# Minibinder mutations against a Planotetraspora Knr4/Smi1-like protein

The target is a Knr4/Smi1-like domain-containing protein from Planotetraspora, and the sequence used here may be a single domain of it.

Target sequence: MDVDSVIKQLHDVVRVLLTDFEIRYGYPPDTNALVPADGDEELRALSQQLGAPLPADISAFFGAVEEASLPDLWNGYFIGPPSWIAELHRSREPRFIRHGTTTHEVMIIASCGGGVLYAVPLPDGRPILALPNSAIQNGVYDADVAGFGPVAANLDEFMRTLITAALAEDSIDPFDPYQHHLGDPKVATPLVSDGDRPRN

The site is made largely of loops, bordered by helices and short stretches of strand. An 85-residue minibinder meets it with its second and third helices and nearby loops.

Starting binder: GLDYFKNEEEREKELKIAEKLEEVLEELAKKYPDFYINFEGLRRMLERIKKIKNAEYFRKRVKKFKFYLEMLIKEIEKNEKKKKR

A model of the two together, with the target as the first chain:
Amino acid sequence: MDVDSVIKQLHDVVRVLLTDFEIRYGYPPDTNALVPADGDEELRALSQQLGAPLPADISAFFGAVEEASLPDLWNGYFIGPPSWIAELHRSREPRFIRHGTTTHEVMIIASCGGGVLYAVPLPDGRPILALPNSAIQNGVYDADVAGFGPVAANLDEFMRTLITAALAEDSIDPFDPYQHHLGDPKVATPLVSDGDRPRN
Amino acid sequence: GLDYFKNEEEREKELKIAEKLEEVLEELAKKYPDFYINFEGLRRMLERIKKIKNAEYFRKRVKKFKFYLEMLIKEIEKNEKKKKR
Repeated sequence: MDVDSVIKQLHDVVRVLLTDFEIRYGYPPDTNALVPADGDEELRALSQQLGAPLPADISAFFGAVEEASLPDLWNGYFIGPPSWIAELHRSREPRFIRHGTTTHEVMIIASCGGGVLYAVPLPDGRPILALPNSAIQNGVYDADVAGFGPVAANLDEFMRTLITAALAEDSIDPFDPYQHHLGDPKVATPLVSDGDRPRN
Repeated sequence: GLDYFKNEEEREKELKIAEKLEEVLEELAKKYPDFYINFEGLRRMLERIKKIKNAEYFRKRVKKFKFYLEMLIKEIEKNEKKKKR
């Protein structure tokens, strides 16, 4: 993952998003920004909590960017910070997904307005999974829900797909699990197959 | 084509729709704690919608919110049936 390129492109997303924002939408934007990392204390604490090294892409990205906070990008996109990731994992909201008979540990890395979460399975840190609205009981997310599944093969693809969509003339959330039902389905095709779930 | 609300009366009518949706959301959140995270997401979405002064954009975002809420309600109903079995 070329983190410097991704960061530069995310800054372009912020710039484009904010261009004439109040004229276009009739209200002032909230704060949309990348927060640069301030050392690695939060990443070390997260790795200690997991009892294992962080997935390489996760460590690389959050080693440079503490948080991408984009409240005005579509429904709002919030990536990190590591302290929030650690809090969700520690508080089990959720910590596991159950899909059919399979239960797997995950780490939430991002959230979207509307209630969708984005997670990585542990320890591999890939693919990036979309977790649409569903029940969470005793730290277990019920993944038997429409729209659950891999949306990117890894964090690099997740970020570049998001950036490409945000900069497009017809800017639509590429990972919105319900966009297809609204007649505007620009959903990214995952690079890895899931035998249980068809992909566009 | 982004249109502003024609007058304050029209805006107040549209905001009351959002406020009614907020009431529905809060009642459901109290009743179904297993979906707390999902209700938090929808609550944040609705808070941003209430700030919109452009009528076309407001209505587009309310339509999307209603769809998300409908899908969440369907998942709640599915989950409730599982509990009764």

All structures and effects on binding are a model's estimates, not measurements. Mutations are always in the binder, and each mutant is compared with the running best, initially the starting design.

## 1. K51Y

Lys51, in helix 2, rests against target Tyr27. Predicted affinity holds about level with tyrosine, so the starting design stays. The new ring only grazes Tyr27, and no aromatic stack develops.

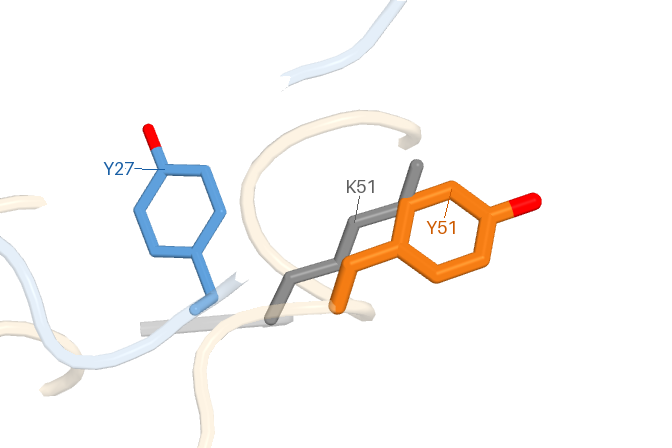
K51Y beside target Tyr27, with the old side chain gray, the new one orange and target residues blue. In every panel, a dashed line is a polar contact in that particular model; the text follows the consensus of the predictions, so the two can differ.

## 2. L2D

Leu2, in the N-terminal loop, leans on target Arg24. The mutant ranks about the same and is not kept. Aspartate could in principle pair with arginine, but it finds no lasting partner, and the leucine contact seems dispensable.

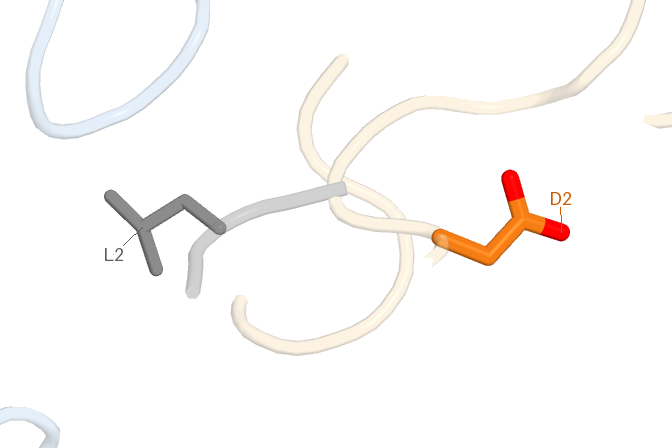
L2D, with the old binder laid onto the new pose and no target residue near enough to draw.

## 3. Y57F

Tyr57, in helix 3, lies against target Tyr25. Removing its hydroxyl leaves computed binding essentially unchanged, and tyrosine stays. Phenylalanine contacts both Arg24 and Tyr25, while the pose shifts and binder Arg61 loses its hydrogen bond to target Asn75. The hydroxyl appears unnecessary.

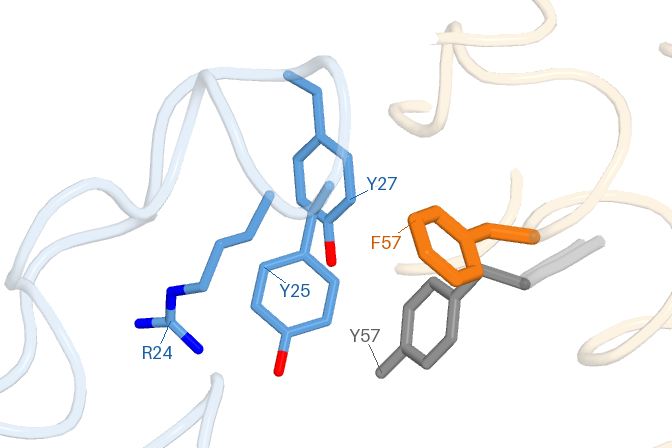
Y57F with target Arg24, Tyr25 and Tyr27.

## 4. F35I + Y57D + K78D

Loop residue Phe35 covers target Ser134 and Ala135. In helix 3, Tyr57 touches target Tyr25 and Lys78 hydrogen-bonds to the Asp144 backbone. Predicted affinity falls, and the set is dropped.

Ile35 and Asp57 only skim the target, and Asp78 has no stable partner. In the shifted pose, binder Asp34 also loses its hydrogen bonds to target Ile136 and Gln137. These losses plausibly add up, though no single mutation can be blamed.

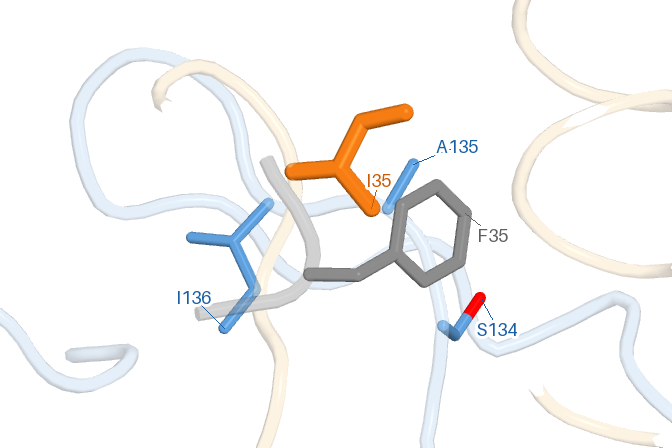
F35I with target Ser134, Ala135 and Ile136.

## 5. K53L + E75R + K78G

Loop residue Lys53 touches target Gly26, Glu75 in helix 3 meets target Val145, and Lys78 bonds to the Asp144 backbone. The mutant scores level with the running best and is set aside.

Leu53 adds a backbone hydrogen bond with Gly26. Arg75 keeps the Val145 contact and bonds to the backbones of target Asn133 and Ala146, while Gly78 loses touch. Gains may offset losses, and a charge reversal at position 75 is tolerated in this company.

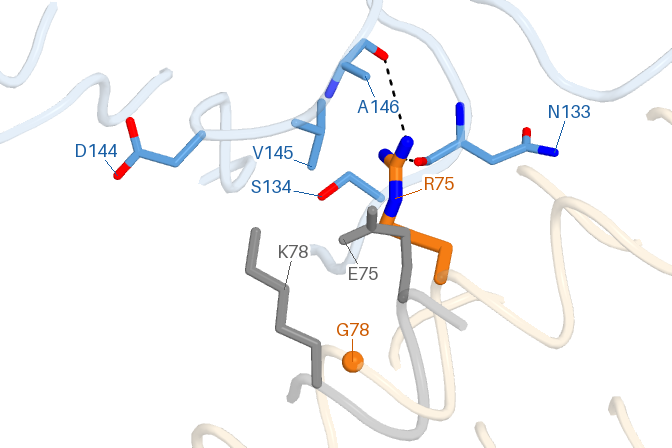
E75R + K78G with target Asn133, Asp144, Val145 and Ala146.

## 6. M45L + K64R + L72K

Met45, in helix 2, contacts target Asn75. In helix 3, Lys64 forms a salt bridge with target Asp176 and touches Leu182, while Leu72 sits against Asn133. Computed binding goes down, so none is retained.

Leu45 still meets Asn75 and Lys72 hydrogen-bonds to Asn133, but Arg64 trades the salt bridge for a bond to the target's Ala188 backbone. The pose moves, breaking the backbone bond between binder Gly41 and target Gly114. Either loss could contribute.

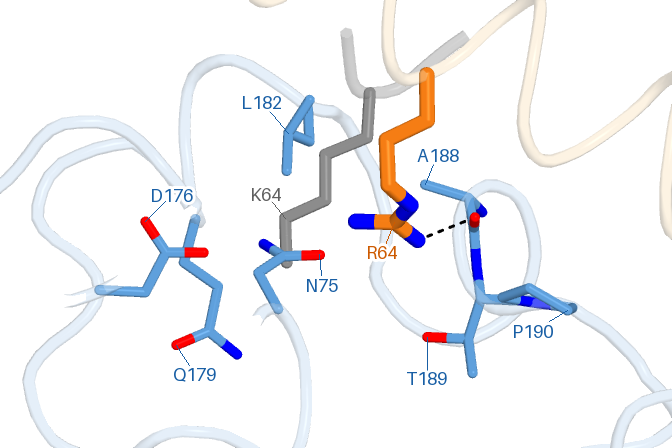
K64R with target Asp176, Leu182 and Ala188.

## 7. R44W + R48W + R61L

In helix 2, Arg44 lies on target Phe78, and Arg48 touches Pro71 and bonds to its backbone. Arg61, in helix 3, hydrogen-bonds to target Asn75. Replacing all three makes little difference to predicted affinity, and the arginines remain.

Trp44 spreads over target Pro71, Asn75, Gly76, Phe78 and Gly113, while Trp48 reaches Tyr27, Trp74 and Asn75. Leu61 disengages, and binder Lys64 exchanges target Asp176 for Asn75 as the pose shifts. Broader packing may just compensate for lost polar contacts.

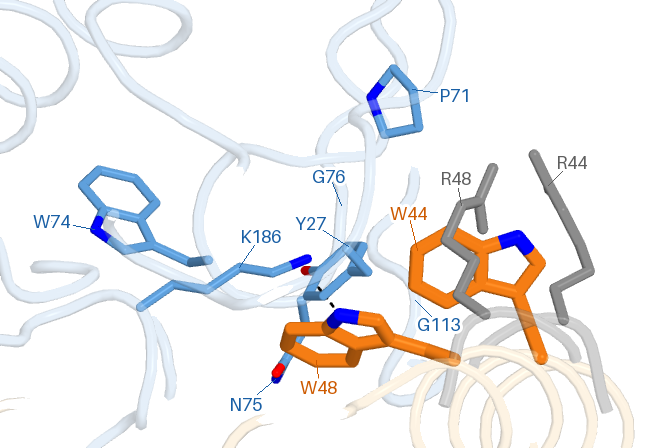
R44W + R48W with target Tyr27, Pro71, Trp74, Asn75 and Gly113.

## 8. K53T

Lys53 sits in the loop between helices 2 and 3, against target Gly26. With threonine the design ranks neither higher nor lower, so lysine stays. Thr53 hydrogen-bonds to the Gly26 backbone, perhaps gaining little because water can satisfy the same groups.

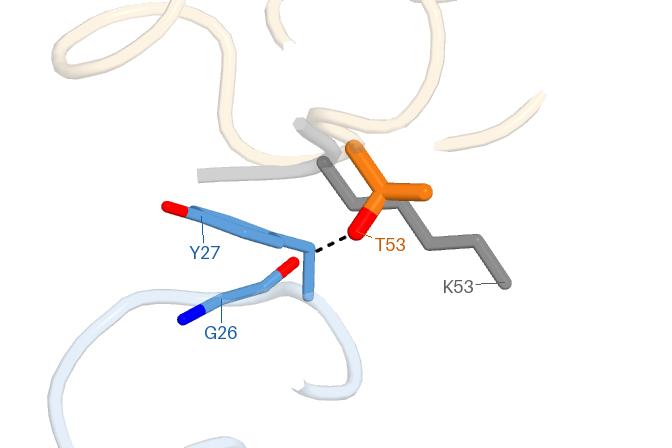
K53T with target Gly26 and Tyr27.

## 9. Y57E + L72V + E75D

These helix 3 residues touch target Tyr25, Asn133 and Val145, respectively. The mutant scores below the running best and is discarded.

Glu57 and Val72 keep their partners, but the shorter Asp75 only brushes the surface. The pose shifts, and binder Arg61 loses its bond to target Asn75. Reduced reach or the missing ring at position 57 may be responsible.

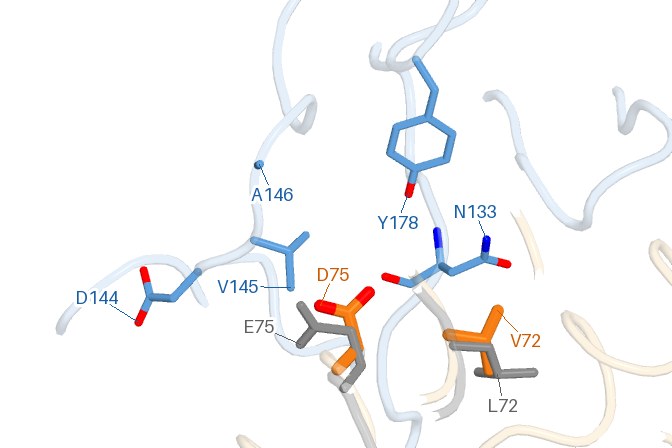
L72V + E75D with target Asn133, Val145 and Tyr178.

## 10. L2Y

The N-terminal Leu2, which contacts target Arg24, becomes aromatic. Computed binding hardly moves, and leucine is retained. Tyrosine makes only glancing contact with Arg24. Together with L2D, this suggests that the position contributes little.

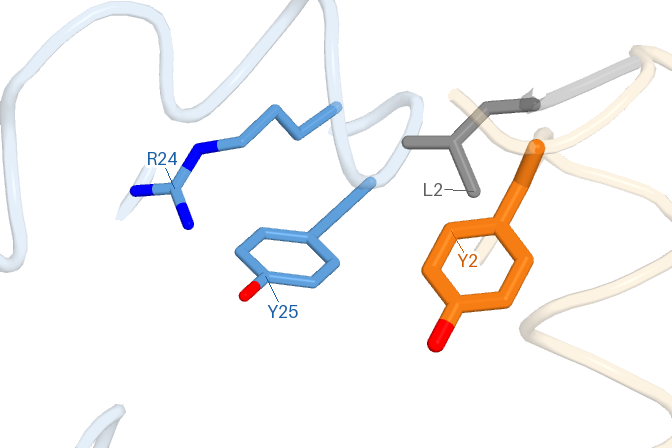
L2Y with target Arg24 and Tyr25.

## 11. Y68H

Tyr68, in helix 3, hydrogen-bonds to target Asn75 and Asp176 and rests against Gly114 and Tyr178. Predicted affinity rises, making this mutant the running best.

His68 keeps only the Tyr178 contact. The binder resettles, bringing its Asp34 against target Ala135 and its Glu75 against Asn133, while its Gly41 and Leu42 lose contacts with Gly114. The smaller ring may allow a better overall fit, but the contacts alone do not explain the gain.

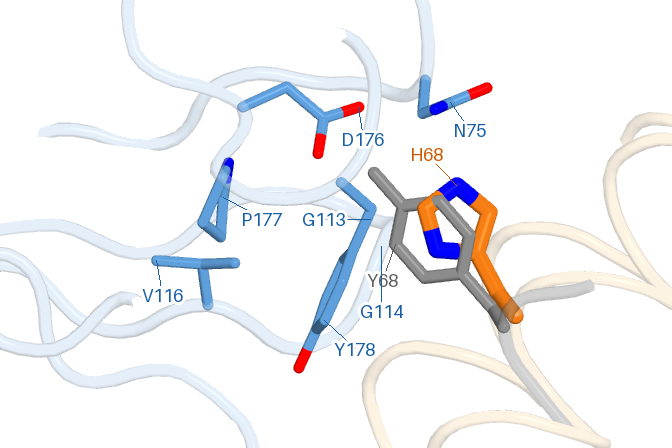
Y68H with target Asn75, Gly114, Asp176 and Tyr178.

## 12. E75Q

With His68 in place, Glu75 lies against both target Asn133 and Val145. Swapping its acid for an amide ranks lower, so glutamate stays. Gln75 holds Val145 but loses Asn133. Since arginine was tolerated earlier, that lost contact may matter more than charge itself.

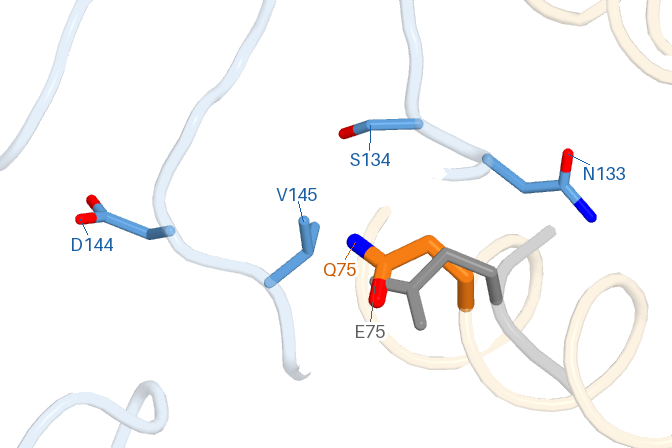
E75Q with target Asn133, Ser134 and Val145.

## 13. R48N

Arg48 now forms a salt bridge with target Asp30, besides touching Pro71 and bonding to its backbone. Computed binding goes down sharply, and the mutation is rejected.

Asn48 scarcely reaches Pro71 and makes neither polar interaction. The position probably needs a large side chain to span the gap, which would also fit the tolerance of tryptophan in mutant 7.

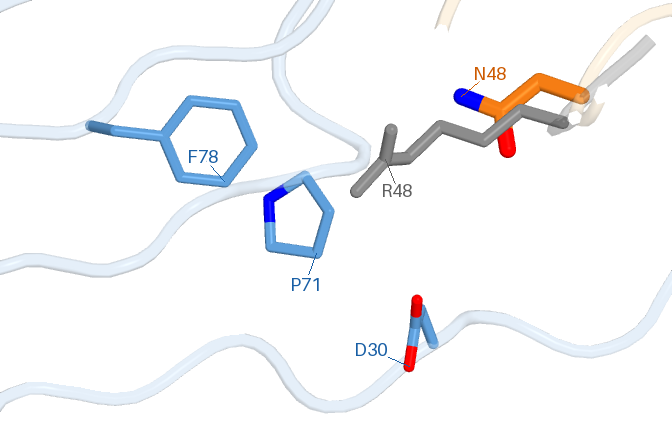
R48N with target Asp30, Pro71 and Phe78.

## 14. E75A

Alanine trims away most of Glu75, the side chain spanning target Asn133 and Val145. Predicted affinity falls, leaving the running best unchanged. The pose shifts, and Ala75 loses Val145 and only grazes Asn133 and Ser134. A methyl group seems too short for this surface.

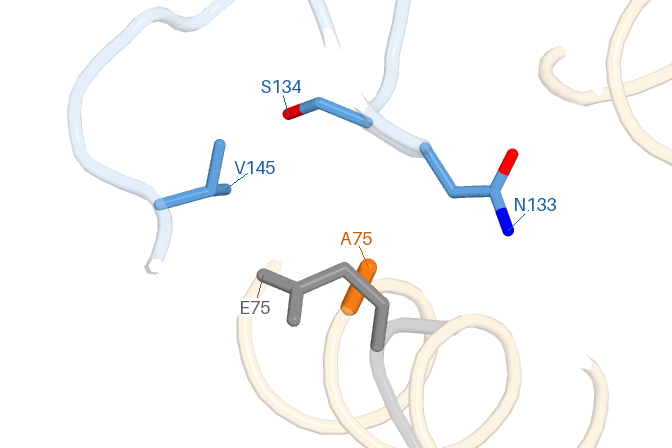
E75A with target Asn133, Ser134 and Val145.

## 15. L42T

Leu42, in helix 2, has only faint contact with target Gly113 and Gly114. The threonine mutant scores below the running best and is dropped. Thr42 still brushes Gly113, so the interface offers little explanation. A polar, beta-branched residue may support the binder's helix or core less well.

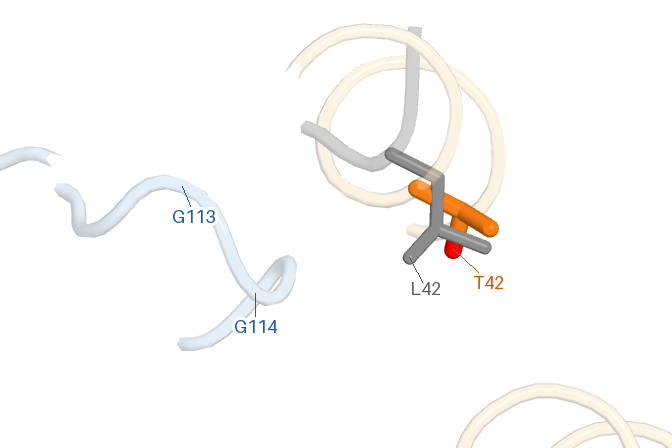
L42T with target Gly113 and Gly114.

## 16. I37V + R44F + N79F

In helix 2, Ile37 contacts target Leu117, and Arg44 now only skims Phe78 and Ser111. Asn79, in helix 3, just reaches target Ala135. Computed binding goes up, and all three mutations join Y68H in the running best.

Val37 nestles against Leu117 and Ile136, Phe44 covers Pro71, Phe78 and Gly113, and Phe79 lies on Ala135 and Gln137. The pose adjusts, and binder Asn38 gains a bond to the target's Ser134 backbone. Replacing loosely engaged polar residues with rings probably buries more surface, though the individual contributions cannot be separated.

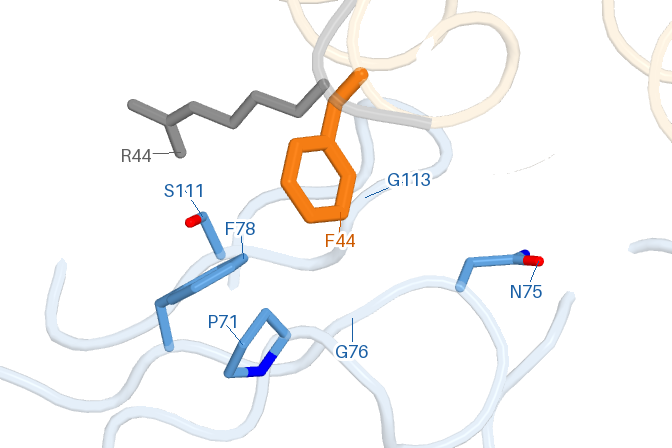
R44F with target Pro71, Phe78, Ser111 and Gly113.

## 17. F67L

Phe67, in helix 3, rests against target Tyr178. The leucine mutant ranks higher and becomes the running best.

Leu67 touches both Tyr178 and Leu182, suggesting that a smaller, branched side chain fits this hydrophobic helix face better. Farther away, binder Asn54 gains hydrogen bonds to the backbones of target Arg24 and Tyr25, which may also help.

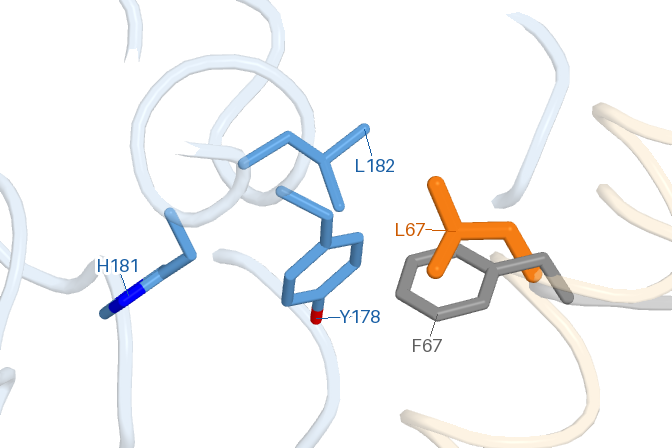
F67L with target Tyr178, His181 and Leu182.

## 18. I52M + M71Q + E75N

Loop residue Ile52 contacts target Tyr27, and Met71 in helix 3 contacts Tyr178. Glu75 spans target Asn133 and Val145 and bonds to the Ala146 backbone. Predicted affinity falls steeply, and the set is not kept.

Met52 adds target Tyr25, Gln71 stays on Tyr178, and Asn75 keeps Val145 but bonds to the Asn133 backbone instead. Binder Asn38 loses hydrogen bonds to target Gly115 and Asn133, and Arg61 loses its bond too. A disturbed polar network and a less hydrophobic position 71 are both plausible causes.

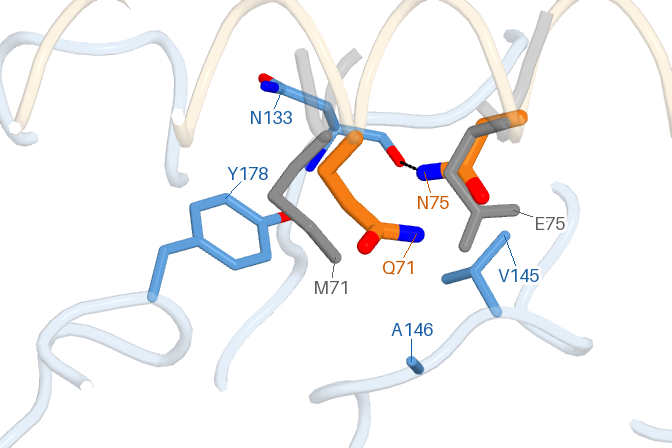
M71Q + E75N with target Asn133, Val145, Ala146 and Tyr178.

## What the target wants from a binder

The best design is mutant 17, carrying I37V + R44F + F67L + Y68H + N79F. It ranks far higher than the start, and its interface is predicted with confidence.

Final binder: GLDYFKNEEEREKELKIAEKLEEVLEELAKKYPDFYVNFEGLRFMLERIKKIKNAEYFRKRVKKFKLHLEMLIKEIEKFEKKKKR

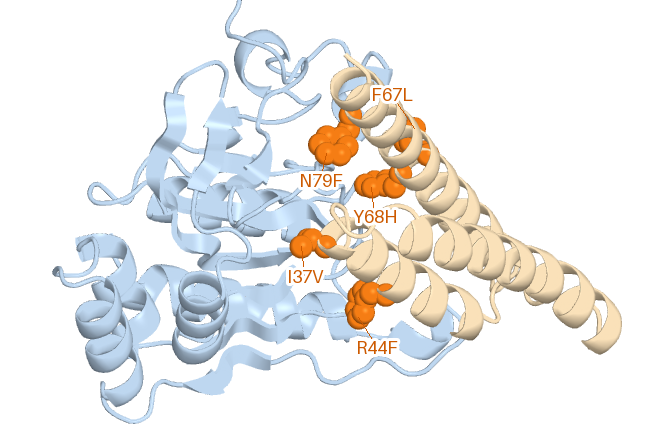
The final complex, with the target pale blue, the binder pale orange and side chains that differ from the start as orange spheres.

In helix 2, the predictions favor a long side chain at position 48, with arginine reaching target Asp30, Asp72 and the Pro71 backbone. They also favor leucine over threonine at 42. Binder Asp34 and Asn38, never mutated, supply hydrogen bonds to the target loop from Asn133 to Gln137.

In helix 3, they favor leucine at 67 against target Tyr178 and Leu182, and histidine at 68, which bonds to Asp176 in the final model. Glutamate at 75 is preferred to glutamine or alanine. Val37, Phe44 and Phe79 are favored as a group, providing nonpolar packing near target Leu117, Phe78 and Ala135, respectively.

Binder positions 2, 51 and 53 appear permissive. The changes to avoid are short side chains at 48 or 75 and, on weaker evidence from combined mutations, acids at 57 or replacements for Met71 and Leu72.